# Refining a minibinder against a high-potential iron-sulfur protein

The starting design is an 80-residue helical minibinder that rests its third and fourth helices against the target, a high-potential iron-sulfur protein from a Vulcanimicrobiota bacterium.

Target sequence: MASFGGMVTRRSGAQSKATQASMRYQNTPNGSMHCALCRFFIPAHDANSNGSCQIVEGSISPNGYCIAFAAKSE

Starting binder: SEFPPKVQELLKRMVEAVRNGDEKEIEKVADELVKETGVSKREMKSLVKTFKRIVKESDKSDEELQKILGLMLKPLVESQ

Predicted complex (target, then binder):
């Protein structure tokens, strides 16, 4: 039987964080701007591995970018 | 819930102010948020700058924008 699971019980999708598509996430940088330099990025223990973001759900590349980008030094 | 009702109301006001491009209201709400949360004026200005870009570059409901603004504010409050 096909799973019903994507519609009602998912709290992290719409209510907790924003989807990657809605924030125009990409796995590549926007110029010099990329997730490794972003204040919202949470790196994995291996800095080259995908981490997470406090704003955008899902697996986040340290070389990625989205419209929530904010440089750590700002 | 993650923030007190007063802070939640300020987030809602910020969404409306940014949508309307009302710079005087944006600054007023930002000052109130600084007062309520202890986040520095510098950090709050940086947050507002980023939030303006999100509002400009996305087509989101006021409810979604309020949630995103809260997500952005939370790590700043926790770093106090």
């Amino acid at each position: 039987m096909a799973s019903f699971g994507g519609m009602v019980t998912r709290r992290s999708g719409a209510q907790s964080k924003a989807t990657q598509a809605s924030m125009r996430y990409q796995n590549t940088p926007n110029g010099s701007m990329h997730c490794a330099l972003c204040r919202f990025f949470i790196p994995a223990h291996d800095a080259n591995s995908n981490g997470s973001c406090q704003i955008v759900e899902g697996s986040i590349s340290p070389n990625g970018y989205c419209i929530a980008f904010a440089a750590k030094s700002e | 819930s993650e923030f007190p009702p007063k802070v939640q109301e300020l987030l809602k006001r910020m969404v409306e102010a940014v949508r309307n491009g009302d710079e005087k209201e944006i600054e007023k709400v930002a000052d109130e948020l600084v007062k309520e949360t202890g986040v520095s004026k510098r950090e709050m200005k940086s947050l507002v700058k980023t939030f303006k870009r999100i509002v400009k570059e996305s087509d989101k409901s006021d409810e979604e924008l309020q949630k995103i603004l809260g997500l952005m504010l939370k790590p700043l409050v926790e770093s106090q």

On binder helix 3, Arg53 hydrogen-bonds to the target backbone at Ile67 and Phe69, while Ile54 lies against a nonpolar patch. On helix 4, Leu71, Met72 and Pro75 together cover the target's Ser16, Phe40, Gln54 and Ile55. All structures and shifts in binding described here come from computation, with no experiment to confirm them.

## 1. L71R

Binder Leu71, on helix 4, touches the target's Ser16 and Ile55. What happens when arginine takes its place?

Predicted affinity is far lower, and the starting design stays. The binder no longer has a reliably modelled placement, so there are no new contacts to read. A long, charged side chain probably suits this spot poorly compared with leucine's nonpolar shape.

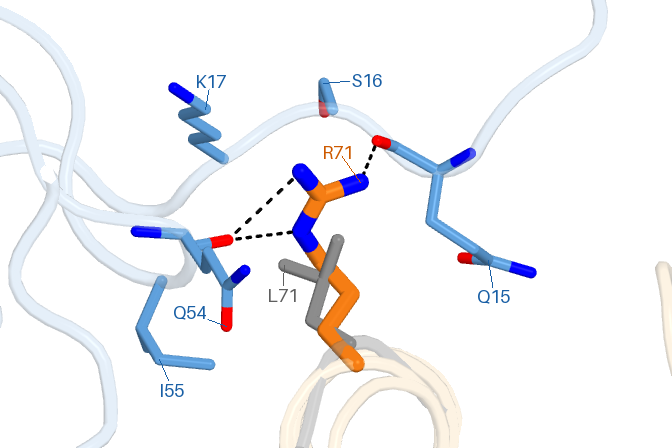
L71R, with the old side chain in gray, the new one in orange, and target Gln15, Ser16, Lys17, Gln54 and Ile55 in blue. Throughout, dashed lines are the polar contacts of just the one model drawn; a bond that most other predictions lack is treated as absent in the text.

## 2. S61P

Ser61 sits in a binder loop and makes no lasting contact with the target. Does a proline here matter?

The change is predicted to strengthen binding and is kept. Pro61 also stays off the target, but binder Thr50 gains a hydrogen bond to the backbone of target Phe69, and binder Leu71 leaves target Ile55. Proline restricts backbone motion, so it may steady the loop between the binding helices.

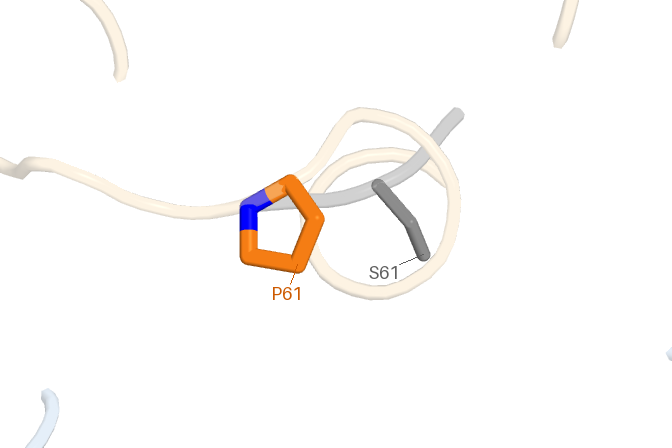
S61P, with no target residue near enough to draw.

## 3. K41R and L73F

Neither Lys41 on binder helix 3 nor Leu73 on helix 4 touches the target consistently. How do arginine and phenylalanine fare in their places?

Predicted affinity decreases, and both are dropped. Neither new residue engages the target, while binder Lys60 loses its hydrogen bond to the backbone of target Ser22. The contacts do not reveal which change is responsible.

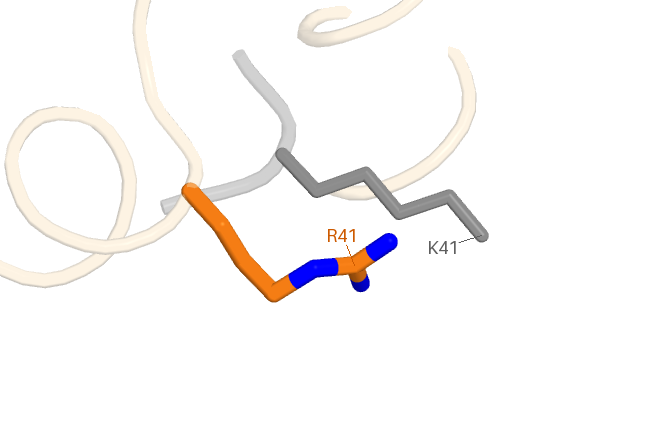
K41R, with no target residue within drawing range.

## 4. Q8H and E57Q

Binder Gln8, on helix 1, has no steady target partner. Glu57, on helix 3, makes a backbone hydrogen bond with target Arg24 and leans on target Ile67. What do histidine at 8 and glutamine at 57 bring?

Predicted affinity is about the same, so the pair is left behind. His8 stays out of the interface, and Gln57 keeps both contacts, which apparently need no negative charge.

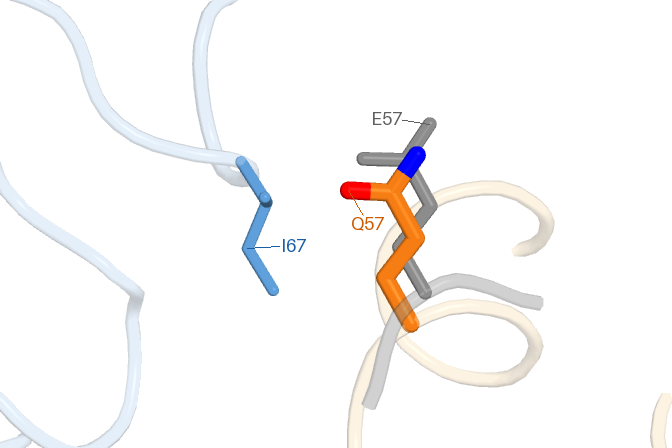
E57Q beside target Ile67.

## 5. R42F and L71I

Arg42, on binder helix 3, grazes target Glu74, and binder Leu71 now lies along target Gln15, Ser16 and Lys17. What if they become phenylalanine and isoleucine?

The pair is predicted to weaken binding greatly and is discarded. Phe42 finds no stable contact, Ile71 sits instead on target Phe40, Gln54 and Ile55, and binder Leu76 leaves target Arg39. Isoleucine branches closer to the backbone than leucine and may fit differently, though either change could account for the loss.

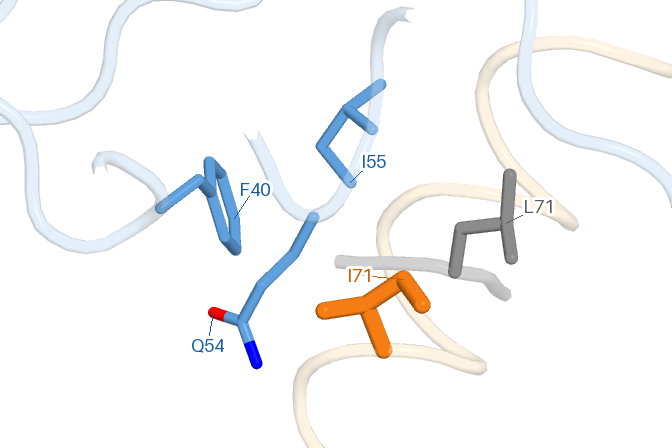
L71I, with the old binder overlaid on the new pose, near target Phe40, Gln54 and Ile55.

## 6. E64M

Glu64, on binder helix 4, only brushes target Ser22. How does nonpolar methionine do here?

Predicted affinity falls sharply, and glutamate stays. Met64 settles against target Met23 and the binder shifts: its Ile54 and Ile68 lose Met23, and its Lys60 loses the bond to Ser22. New contacts form with target Tyr65 and Phe40, but the methionine seems to displace residues that cover Met23 better.

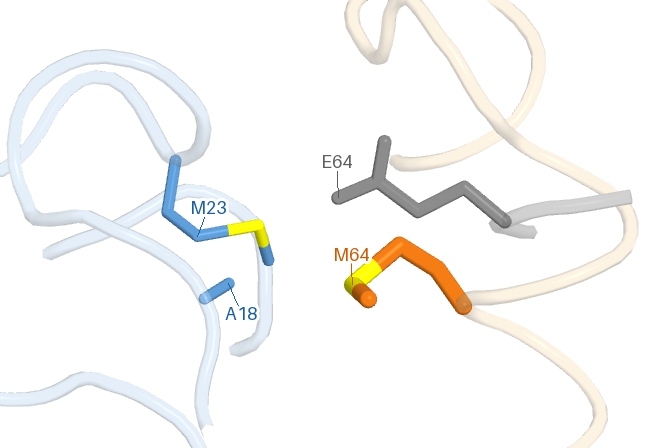
E64M, with the old binder overlaid on the new pose, near target Ala18 and Met23.

## 7. L71S

Binder Leu71 rests along the target loop from Gln15 to Lys17. What does a small, polar serine do there?

It is predicted to be very harmful and is not kept. The binder moves, with Ser71 touching target Phe40 and hydrogen-bonding to target Gln54. Among other rearrangements, binder Ile68 leaves target Met23 and binder Pro75 leaves Phe40. Taken with the earlier replacements, this suggests that leucine's size and shape help seat helix 4.

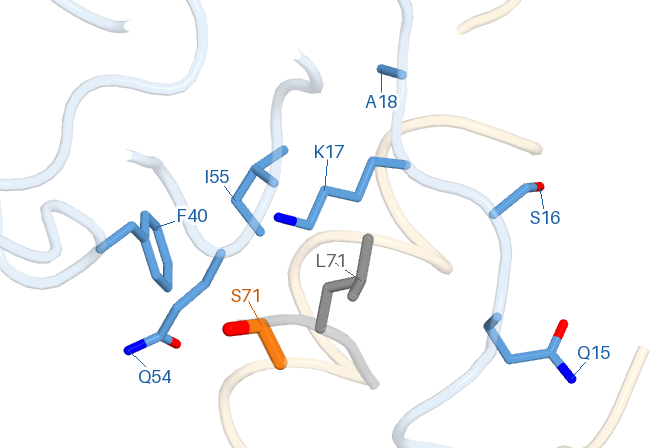
L71S among target Gln15 to Ala18, Phe40, Gln54 and Ile55.

## 8. E2H

Glu2, in the binder's N-terminal loop, makes glancing contact with target Gly13 and Gln15. Does histidine make a difference?

Predicted affinity is lower, so Glu2 remains. His2 has no consistent contact, and binder Lys60 again loses its bond to target Ser22. These differences offer no clear explanation.

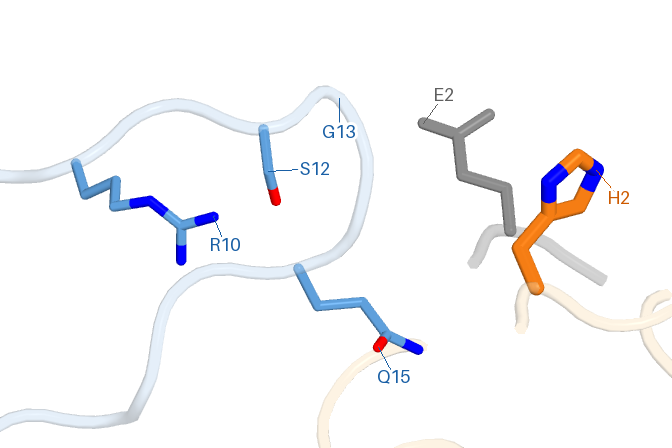
E2H near target Arg10, Ser12, Gly13 and Gln15.

## 9. K60L

Binder Lys60, in the loop between the binding helices, touches target Ser22 and hydrogen-bonds to its backbone. What follows from swapping it for leucine?

Predicted affinity increases, making this the best design so far. Leu60 still touches Ser22, without the hydrogen bond. Binder Ile68 gains target Ala18, while binder Thr50 loses its bond to target Phe69. An exposed hydrogen bond competes with water, so nonpolar packing may be worth more here.

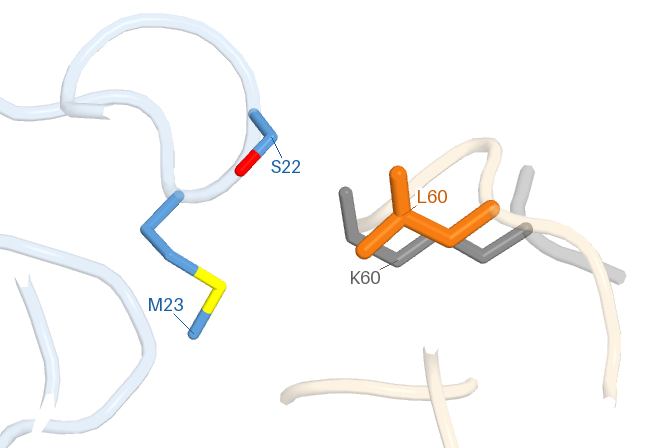
K60L beside target Ser22 and Met23.

## 10. K67F

Lys67, on binder helix 4, hydrogen-bonds to the backbone of target Ser16. How does an aromatic ring compare?

The change is predicted to be harmless, with no clear gain, and is set aside. Phe67 lies along target Gln15, Ser16 and Lys17, and binder Leu71 regains target Ile55. The added packing may roughly offset the lost bond.

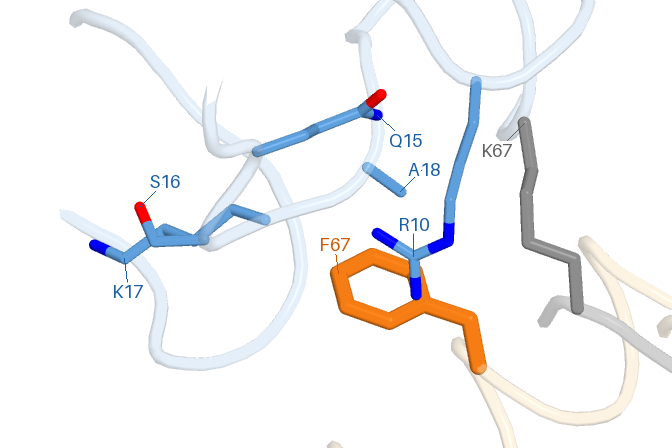
K67F near target Arg10 and Gln15 to Ala18.

## 11. E57Y

Binder Glu57 still touches target Ile67 and makes its backbone hydrogen bond with target Arg24. What about a bulky tyrosine?

Predicted affinity hardly moves, and Glu57 stays. Tyrosine preserves both contacts, as glutamine does, probably because a backbone bond depends little on the side chain.

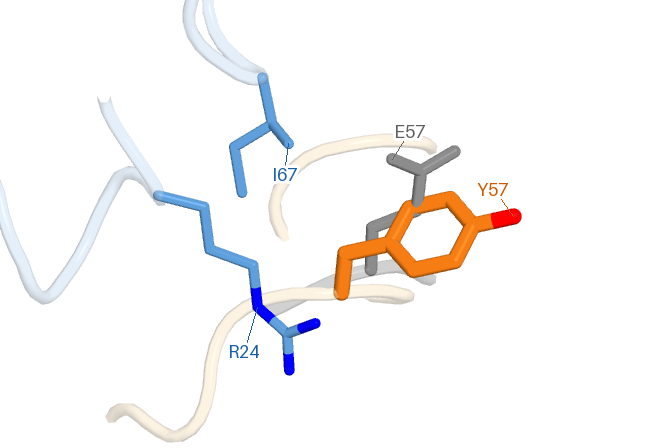
E57Y beside target Arg24 and Ile67.

## 12. E43L and P75A

Glu43, on binder helix 3, just reaches target Arg39, while Pro75, on helix 4, sits against target Phe40 and Gln54. What comes of leucine at 43 and alanine at 75?

Together they are predicted to be helpful, and both carry forward. Leu43 skims target Arg39 and Glu74, and Ala75 keeps proline's partners. Binder Arg42 gains a hydrogen bond to the Glu74 backbone, although it also nears the like-charged Arg39. Alanine may make a more regular helix, but neither change is tested alone.

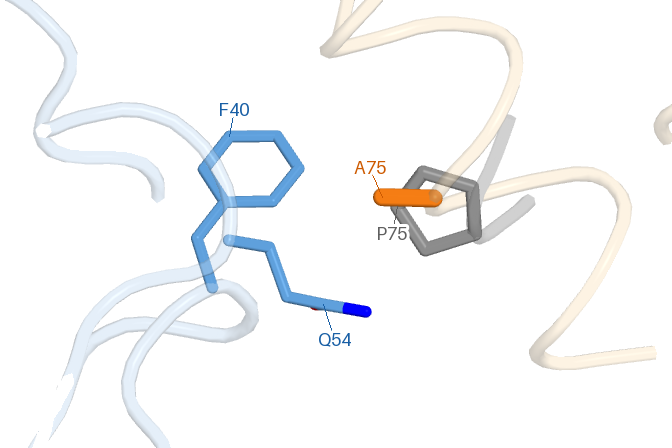
P75A beside target Phe40 and Gln54.

## 13. S1D

Ser1, at the binder's tip, lightly touches target Gln15. Does a negatively charged aspartate alter anything?

Predicted binding is essentially unchanged, and Ser1 is retained. Asp1 rests on target Gly13, a contact that may count for little at a flexible chain end.

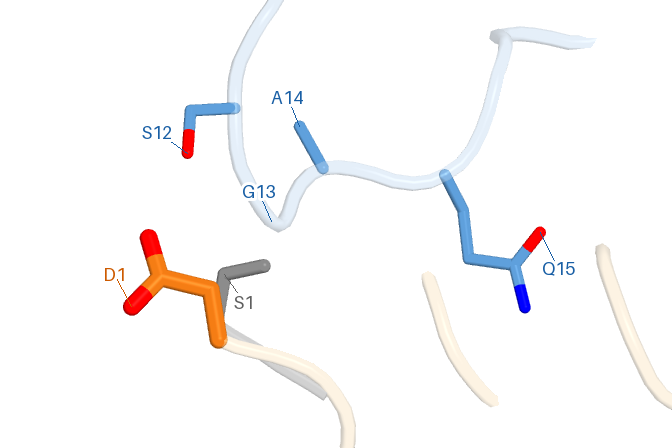
S1D near target Ser12, Gly13, Ala14 and Gln15.

## 14. I54S

Ile54, on binder helix 3, nestles against target Met23, Ile67 and Ala68. What is the effect of serine?

Predicted affinity is much lower, so isoleucine stays. Ser54 touches target Ile67 and hydrogen-bonds to its backbone, but reaches neither Met23 nor Ala68. Binder Arg53 also loses its hold on Ile67. Contacts gained elsewhere apparently cannot make up for uncovering this nonpolar patch.

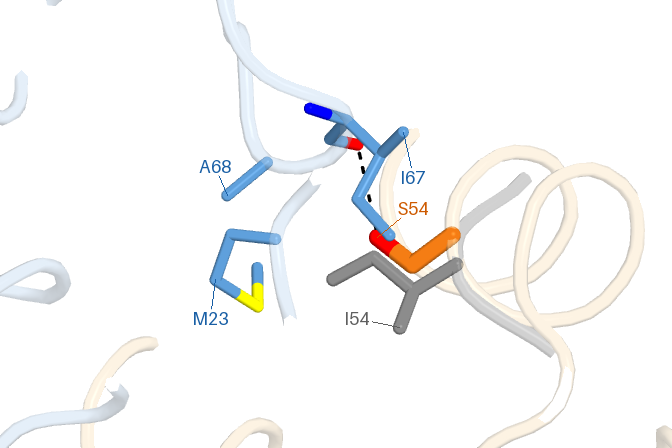
I54S among target Met23, Ile67 and Ala68.

## 15. E2R

In the best design so far, binder Glu2 lies against target Ala14. What if arginine reverses its charge?

The change is predicted to be neutral and is not adopted. Arg2 only grazes target Gly13 and Gln15. A negative charge seems unnecessary here, which leaves the histidine result, from an earlier design, unexplained.

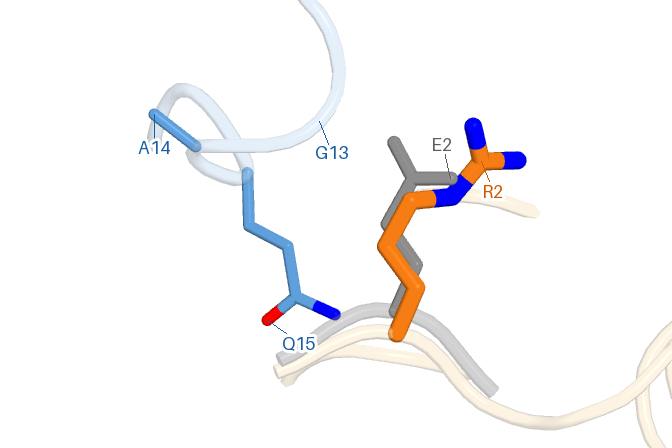
E2R near target Gly13, Ala14 and Gln15.

## 16. K49R

Lys49, on binder helix 3, forms a salt bridge with target Glu74. How does arginine perform in that role?

Predicted affinity holds about level, and lysine is kept. Arg49 maintains the bridge, and binder Lys67 picks up target Gln15. Either positive side chain appears to serve.

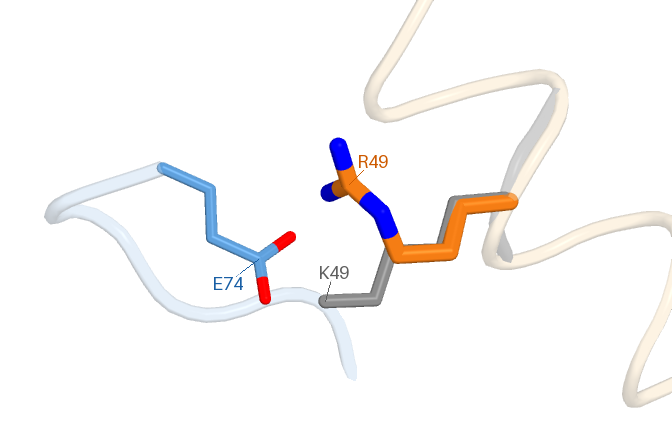
K49R beside target Glu74.

## The resulting design

The best design overall comes from step 12 and carries E43L, K60L, S61P and P75A. Its predicted affinity is far higher than that of the start, and its interface is modelled with confidence.

Final binder: SEFPPKVQELLKRMVEAVRNGDEKEIEKVADELVKETGVSKRLMKSLVKTFKRIVKESDLPDEELQKILGLMLKALVESQ

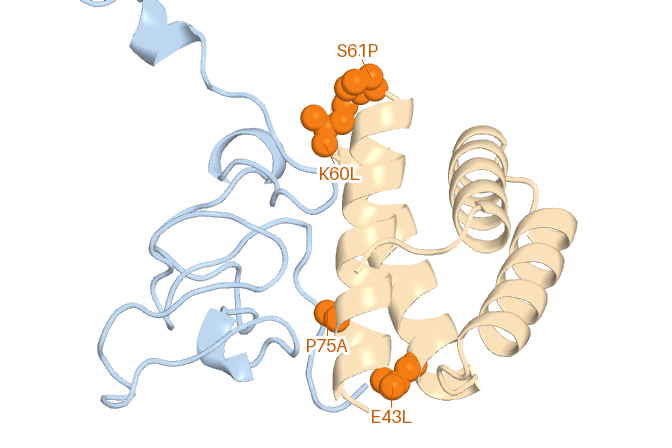
The final complex, with the target in pale blue, the binder in pale orange and the side chains that differ from the start as orange spheres.

## What this target wants

The predictions favor well-fitted nonpolar side chains at the center: binder Ile54 on target Met23, Ile67 and Ala68, and binder Leu71 by target Gln15 and Lys17. Binder Ile68 and Met72 extend that packing, and Arg53 bonds to the target backbone, though none of these three is varied.

Around that center, the models favor leucine at binder position 60, proline at 61, and Leu43 together with Ala75. Lysine or arginine at 49 pairs with target Glu74, while binder positions 57 and 67 tolerate aromatic rings.

The predictions argue against serine at binder position 54, serine or arginine at 71, and methionine at 64, which appears to compete for target Met23. A new contact seems to be worth little if it unseats the packing already in place.